# Designing a minibinder for UPF0235 protein C4532_01160

The target is the bacterial UPF0235 protein C4532_01160.

Target sequence: MAYLQGTEQGTVVNVRVQPRSSVNGVAGVADDCLKVRVNAPPIEGAANEACRELLAKAFGIGKARVEILSGSKSRTKRILLKNLDEGTASDRIARLLQEYRPKR

Starting binder: SEEERERIENEIEMTIDDIEDAIEQLEQLEEMMEAAIRSGSATRAMRRKYRRSRRQIINEIRELIRKLRRLIRELARVQ

Predicted starting complex, target first:
């Protein structure tokens, strides 16, 4: 998967964040990024924290294991899932994407 | 190619959508700050956070506009 890369520290995921969503959730794949929706106010840092919390829940890991490597001020972010192997991450995402139902 | 043209046009549309969303975020932020000031609940720390948030949104809009200009030039090249 183009949006996942295994490393010695865990798995890096490329994420595109939609910050003005009524729901939090994984919302598919676009432009080689995992698309995520977060409901966060337009306050500095709020979308980042919502994104970290969303990914922690989605991958079943503690929030402290979710680290934003780059893109803290961008809709496109590189995020490290510490100590999570690529295979496990890929399987989890595949299940989440099968459960996703786009409105259009 | 027609495929390349369609790709560029789609990126333009997404970039425009992102700009519109960022403008709405700026409007929401200004409404939140104004309400807090009127109610007397705006602390000095909150005002600083709002100013930083405003700068961040404005910078994002500038970056999106630069991206849009690049995409428009790219589209003209393939036409």
């Amino acid at each position: 998967m183009a949006y996942l890369q295994g490393t010695e520290q865990g798995t890096v995921v490329n994420v595109r964040v939609q910050p003005r969503s009524s729901v939090n959730g994984v919302a598919g794949v676009a432009d080689d990024c995992l698309k995520v929706r977060v409901n966060a106010p337009p306050i500095e840092g709020a979308a980042n924290e919502a994104c970290r919390e969303l990914l922690a829940k989605a991958f079943g890991i503690g929030k402290a294991r979710v680290e934003i490597l780059s893109g803290s001020k961008s809709r496109t972010k590189r995020i490290l899932l510490k100590n999570l192997d690529e295979g496990t991450a890929s399987d989890r995402i595949a299940r989440l994407l099968q459960e996703y139902r786009p409105k259009r | 190619s027609e495929e390349e043209r369609e790709r560029i046009e789609n990126e333009i549309e997404m970039t425009i959508d992102d700009i519109e969303d960022a403008i709405e975020q700026l409007e929401q932020l200004e409404e939140m700050m104004e309400a807090a000031i009127r109610s007397g609940s705006a602390t000095r720390a909150m005002r600083r956070k709002y100013r930083r948030s405003r700068r961040q949104i404005i910078n994002e809009i500038r970056e999106l506009i630069r991206k849009l200009r690049r995409l428009i030039r790219e589209l003209a090249r393939v036409q």

All structures and binding outcomes here are computational predictions, and none has been measured.

## 1. K49L+E60D+E74R

Problem: What do three mutations in the binder's second helix do?

Solution: K49L+E60D+E74R is predicted to be harmful. Neither design docks convincingly, so no contacts can explain why. The start remains the running best.

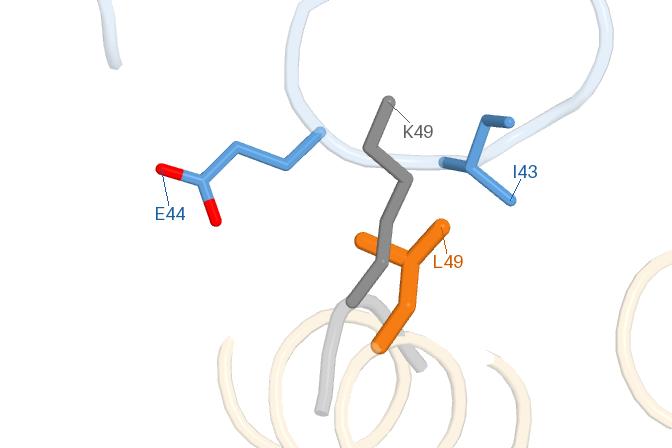
K49L near the target's I43 and E44, with the old side chain gray, the new one orange and target residues blue. The close-ups each come from a single predicted structure, whose polar contacts are dashed; the discussion ignores those that don't recur across predictions.

## 2. D21Y+K49L+Q56K

Problem: How does K49L fare alongside two different mutations?

Solution: D21Y+K49L+Q56K gives a better predicted binder and becomes the running best. A defined interface appears. On the first helix, Y21 nestles against the target's P19, K73, S74 and R75. On the second, L49 meets the target's hydrophobic I43, while K56 lies against its E44 and forms a salt bridge. Each pairing makes chemical sense, but no single mutation can take the credit.

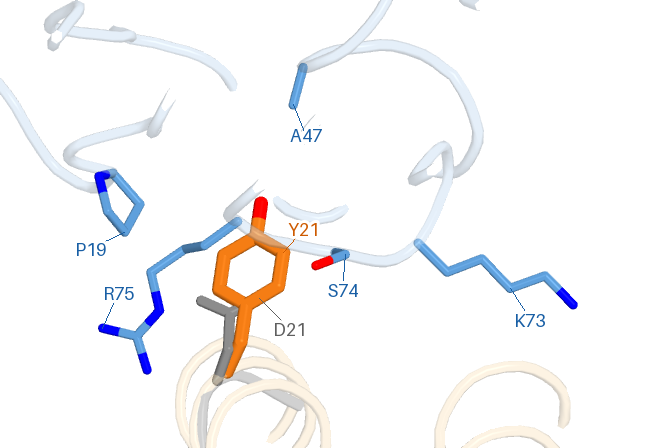
D21Y, with the two binders superimposed, beside the target's P19, A47, K73, S74 and R75.

## 3. L29F

Problem: What happens when a first-helix leucine becomes aromatic?

Solution: L29F is predicted to be very harmful and is dropped. L29 rests on the target's P42, whereas the variant has no reliable placement. The larger, rigid ring may not fit where leucine does.

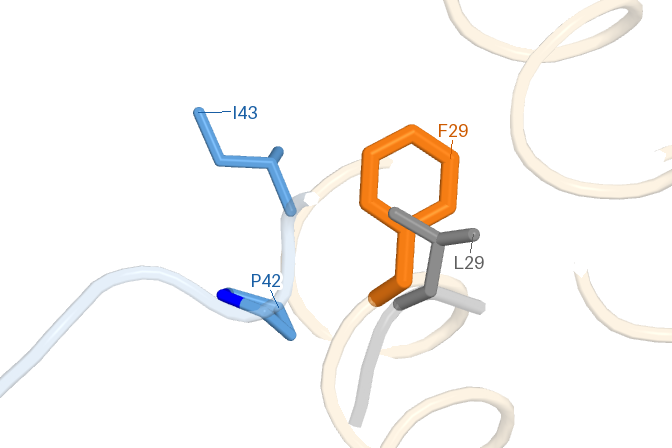
L29F beside the target's P42 and I43.

## 4. E60K

Problem: Does the sign of the charge at binder position 60 matter?

Solution: E60K makes a poorer predicted binder and is not kept. E60 lies against the target's K73, and with lysine the docking becomes uncertain. Repulsion between two positive side chains is a likely cause.

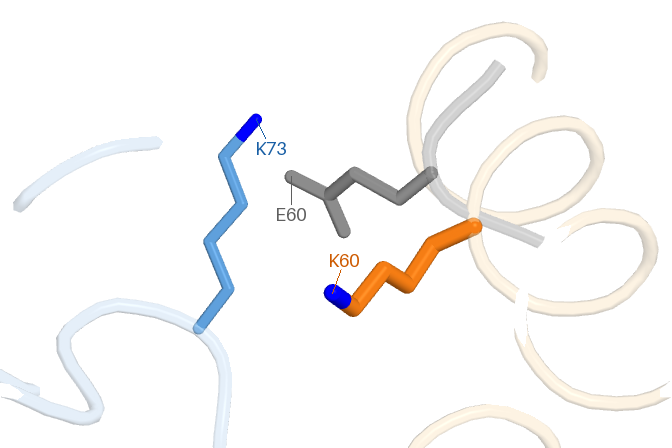
E60K beside the target's K73.

## 5. E24F

Problem: How does a ring compare with an acid at first-helix position 24?

Solution: E24F is a much poorer predicted binder and is discarded. E24 forms a salt bridge with the target's R75, which phenylalanine cannot do, and the variant loses its well-defined placement. This spot seems to call for negative charge.

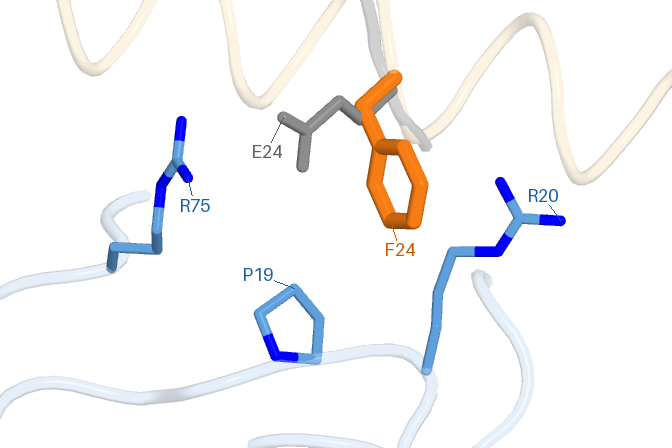
E24F, with the two designs superimposed, near the target's P19, R20 and R75.

## 6. D17S

Problem: What about a small, neutral residue at first-helix position 17?

Solution: D17S is predicted to be harmful, so aspartate stays. D17 forms salt bridges with the target's R16 and R75, while serine only grazes R75. Losing both charge pairs probably explains the decline.

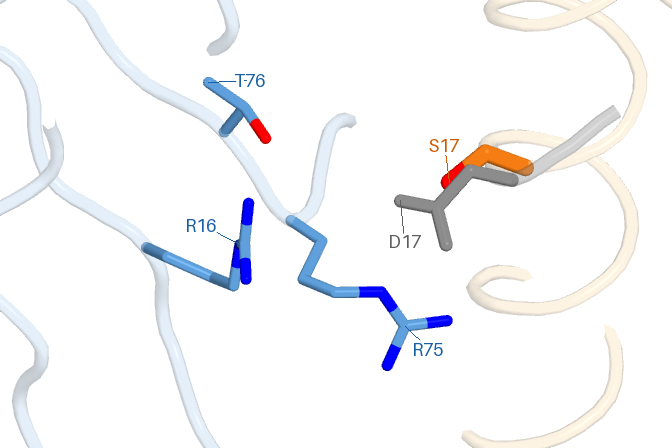
D17S near the target's R16, R75 and T76.

## 7. Q25W

Problem: How does tryptophan fare at first-helix position 25?

Solution: Q25W yields a poorer predicted binder and is set aside. Q25 sits against the target's P42, but the variant cannot be docked reliably. As at position 29, added bulk may crowd the proline.

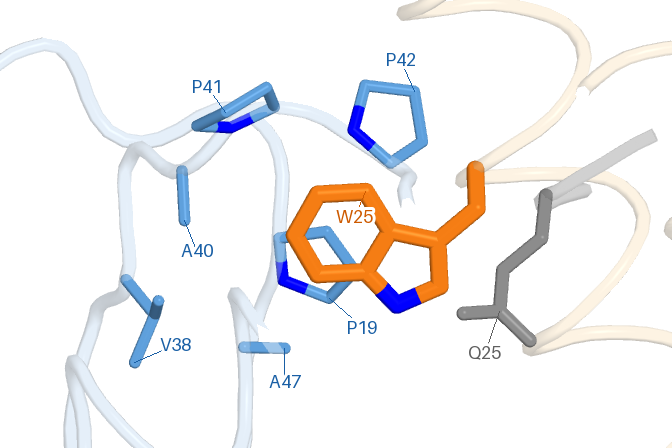
Q25W among the target's P19, V38, A40, P41, P42 and A47.

## 8. K56R

Problem: Do lysine and arginine differ at binder position 56?

Solution: K56R is predicted to be harmless, with no clear gain, so lysine stays. Arginine still lies against the target's E44, but trades the salt bridge for a hydrogen bond to the backbone of the target's P42. The two interactions may be worth about the same.

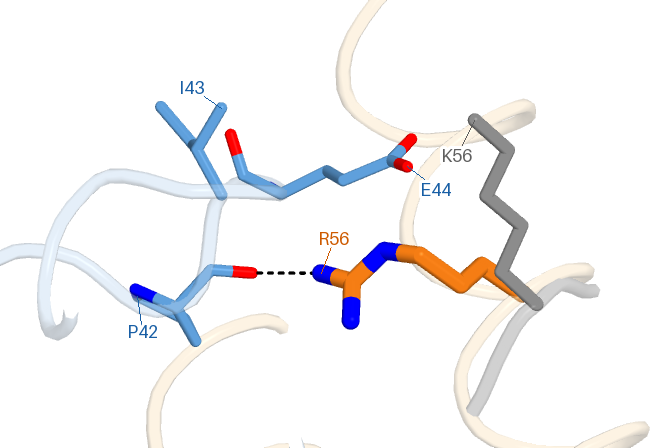
K56R beside the target's P42, I43 and E44.

## 9. M14Q

Problem: What does a polar side chain do at first-helix position 14?

Solution: M14Q is predicted to be helpful and joins the running best. Methionine makes no lasting contact with the target, whereas glutamine hydrogen-bonds to its S74. An amide suits a serine hydroxyl or an exposed backbone, which plausibly explains the gain.

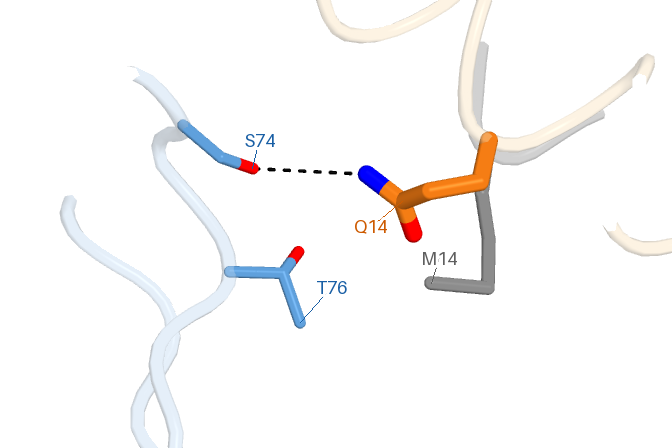
M14Q near the target's S74 and T76.

## 10. E60D

Problem: What does a shorter acid at binder position 60 do on its own?

Solution: E60D leaves predicted binding about level and is not adopted. Aspartate keeps contact with the target's K73 and adds a salt bridge to it. However, the binder's K56 now sits near that same positive residue, perhaps cancelling the benefit.

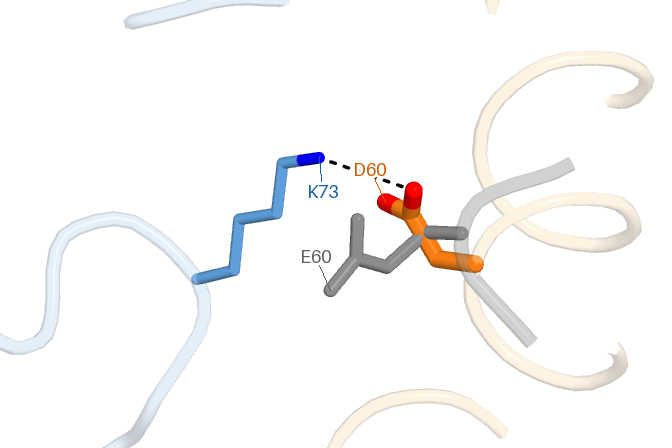
E60D beside the target's K73.

## 11. E24D

Problem: How does the same shortening play out at binder position 24?

Solution: E24D produces a better predicted binder, the new running best. The acid switches its salt bridge from the target's R75 to R20, and the binder's D17 gains a backbone hydrogen bond with R75. Since D17 already pairs with R75, the switch may spread the binder's acids more usefully across the arginines.

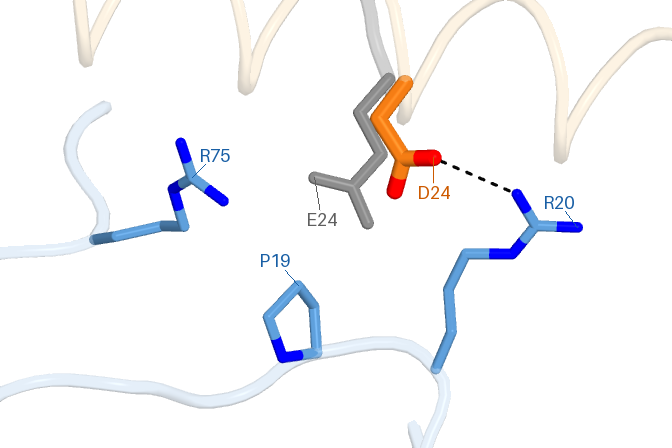
E24D near the target's P19, R20 and R75.

## 12. R48E

Problem: Does reversing the charge at second-helix position 48 matter?

Solution: R48E is predicted to be harmless but no improvement, so arginine stays. Neither side chain holds a contact with the target, which fits the indifference. A backbone hydrogen bond appears between the binder's D24 and the target's R20, without evident benefit.

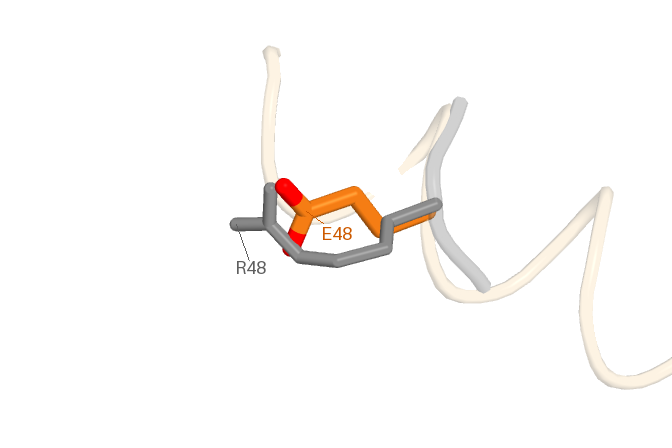
R48E, with no target residue close enough to draw.

## 13. D24E+E27W+E60M

Problem: What follows from replacing three acids across both helices?

Solution: D24E+E27W+E60M is predicted to be very harmful, and none of it is kept. Position 24 swings from the target's R20 back to R75. E27 only brushes R20, and tryptophan finds no stable contact. M60 still touches the target's K73 but cannot form the salt bridge that E60 makes in the running best. The binder's Y21 also loses the target's P19. Undoing E24D probably contributes, though the blame cannot be divided.

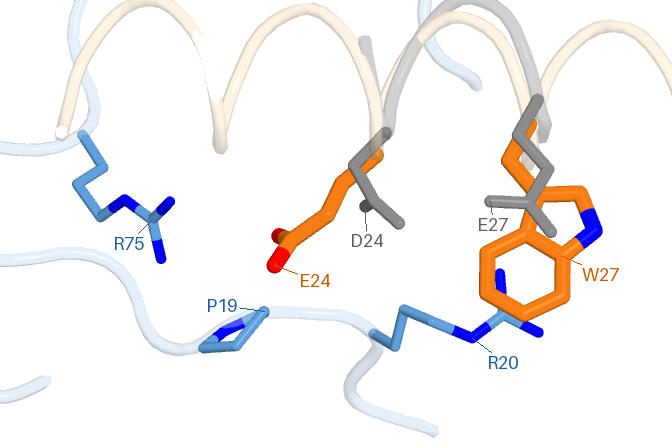
D24E and E27W near the target's P19, R20 and R75.

## 14. L49Y

Problem: How does tyrosine compare with leucine at binder position 49?

Solution: L49Y is a poorer predicted binder, so leucine remains. Both lie against the target's I43, and the contacts do not explain the difference. Leucine's aliphatic shape may simply fit better.

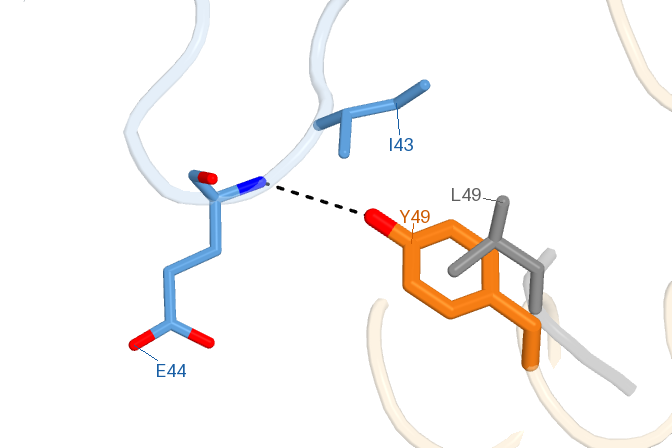
L49Y beside the target's I43 and E44.

## 15. Q28F

Problem: What does an aromatic ring do at first-helix position 28?

Solution: Q28F is predicted to be helpful and enters the running best. Glutamine touches the target's R20 and P42, and phenylalanine keeps both while also reaching P41. Aromatic faces pack well on proline rings, which may outweigh the loss of the backbone hydrogen bond between the binder's D17 and the target's R75.

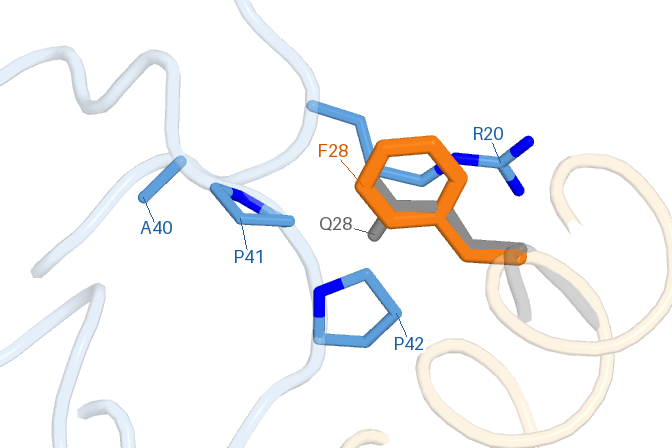
Q28F beside the target's R20, A40, P41 and P42.

## 16. E6R+E13S+E60D

Problem: What happens when two early first-helix mutations accompany E60D?

Solution: E6R+E13S+E60D makes little predicted difference and is not carried forward. Positions 6 and 13 have no persistent target contact before or after. D60 preserves the salt bridge to the target's K73, while the binder's K56 ends up near K73 and loses its salt bridge to the target's E44, at no apparent net cost.

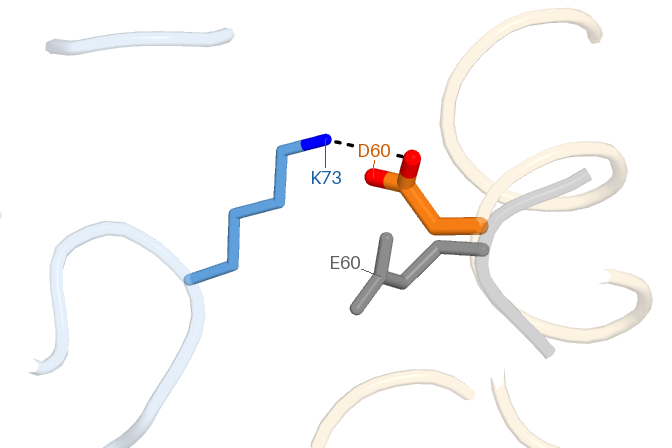
E60D beside the target's K73.

## What this target wants

The best design carries M14Q+D21Y+E24D+Q28F+K49L+Q56K. It is a far better predicted binder than the start, with a confidently modelled interface.

Final binder: SEEERERIENEIEQTIDDIEYAIDQLEFLEEMMEAAIRSGSATRAMRRLYRRSRRKIINEIRELIRKLRRLIRELARVQ

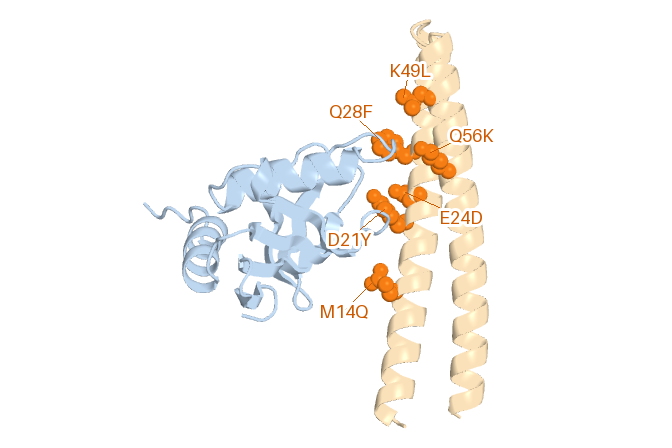
The final complex, with the target pale blue, the binder pale orange and side chains that differ from the start as orange spheres.

The predictions favor acids facing the target's basic residues. The binder's D17 pairs with R16 and R75, its E20 with R75, and its D24 and E31 with R20. Aspartate beats glutamate at position 24, while either serves at 60, opposite the target's K73. The target's E44 suits lysine or arginine at 56, and its S74 takes hydrogen bonds from the binder's polar Q14 and D18.

For packing, the predictions favor selective use of rings. The binder's Y21 lies against the target's P19 and K73–R75, and its F28 spans R20, P41 and P42. The binder's Q25, L29 and M32 also cover P42, while its L49 and Y50 meet the target's I43. Of these, Y21 was never tested alone, and M32 and Y50 were never varied.

The predictions argue against removing the acid at binder position 17 or 24, putting positive charge at 60, and placing bulky aromatics at 25, 29 or 49.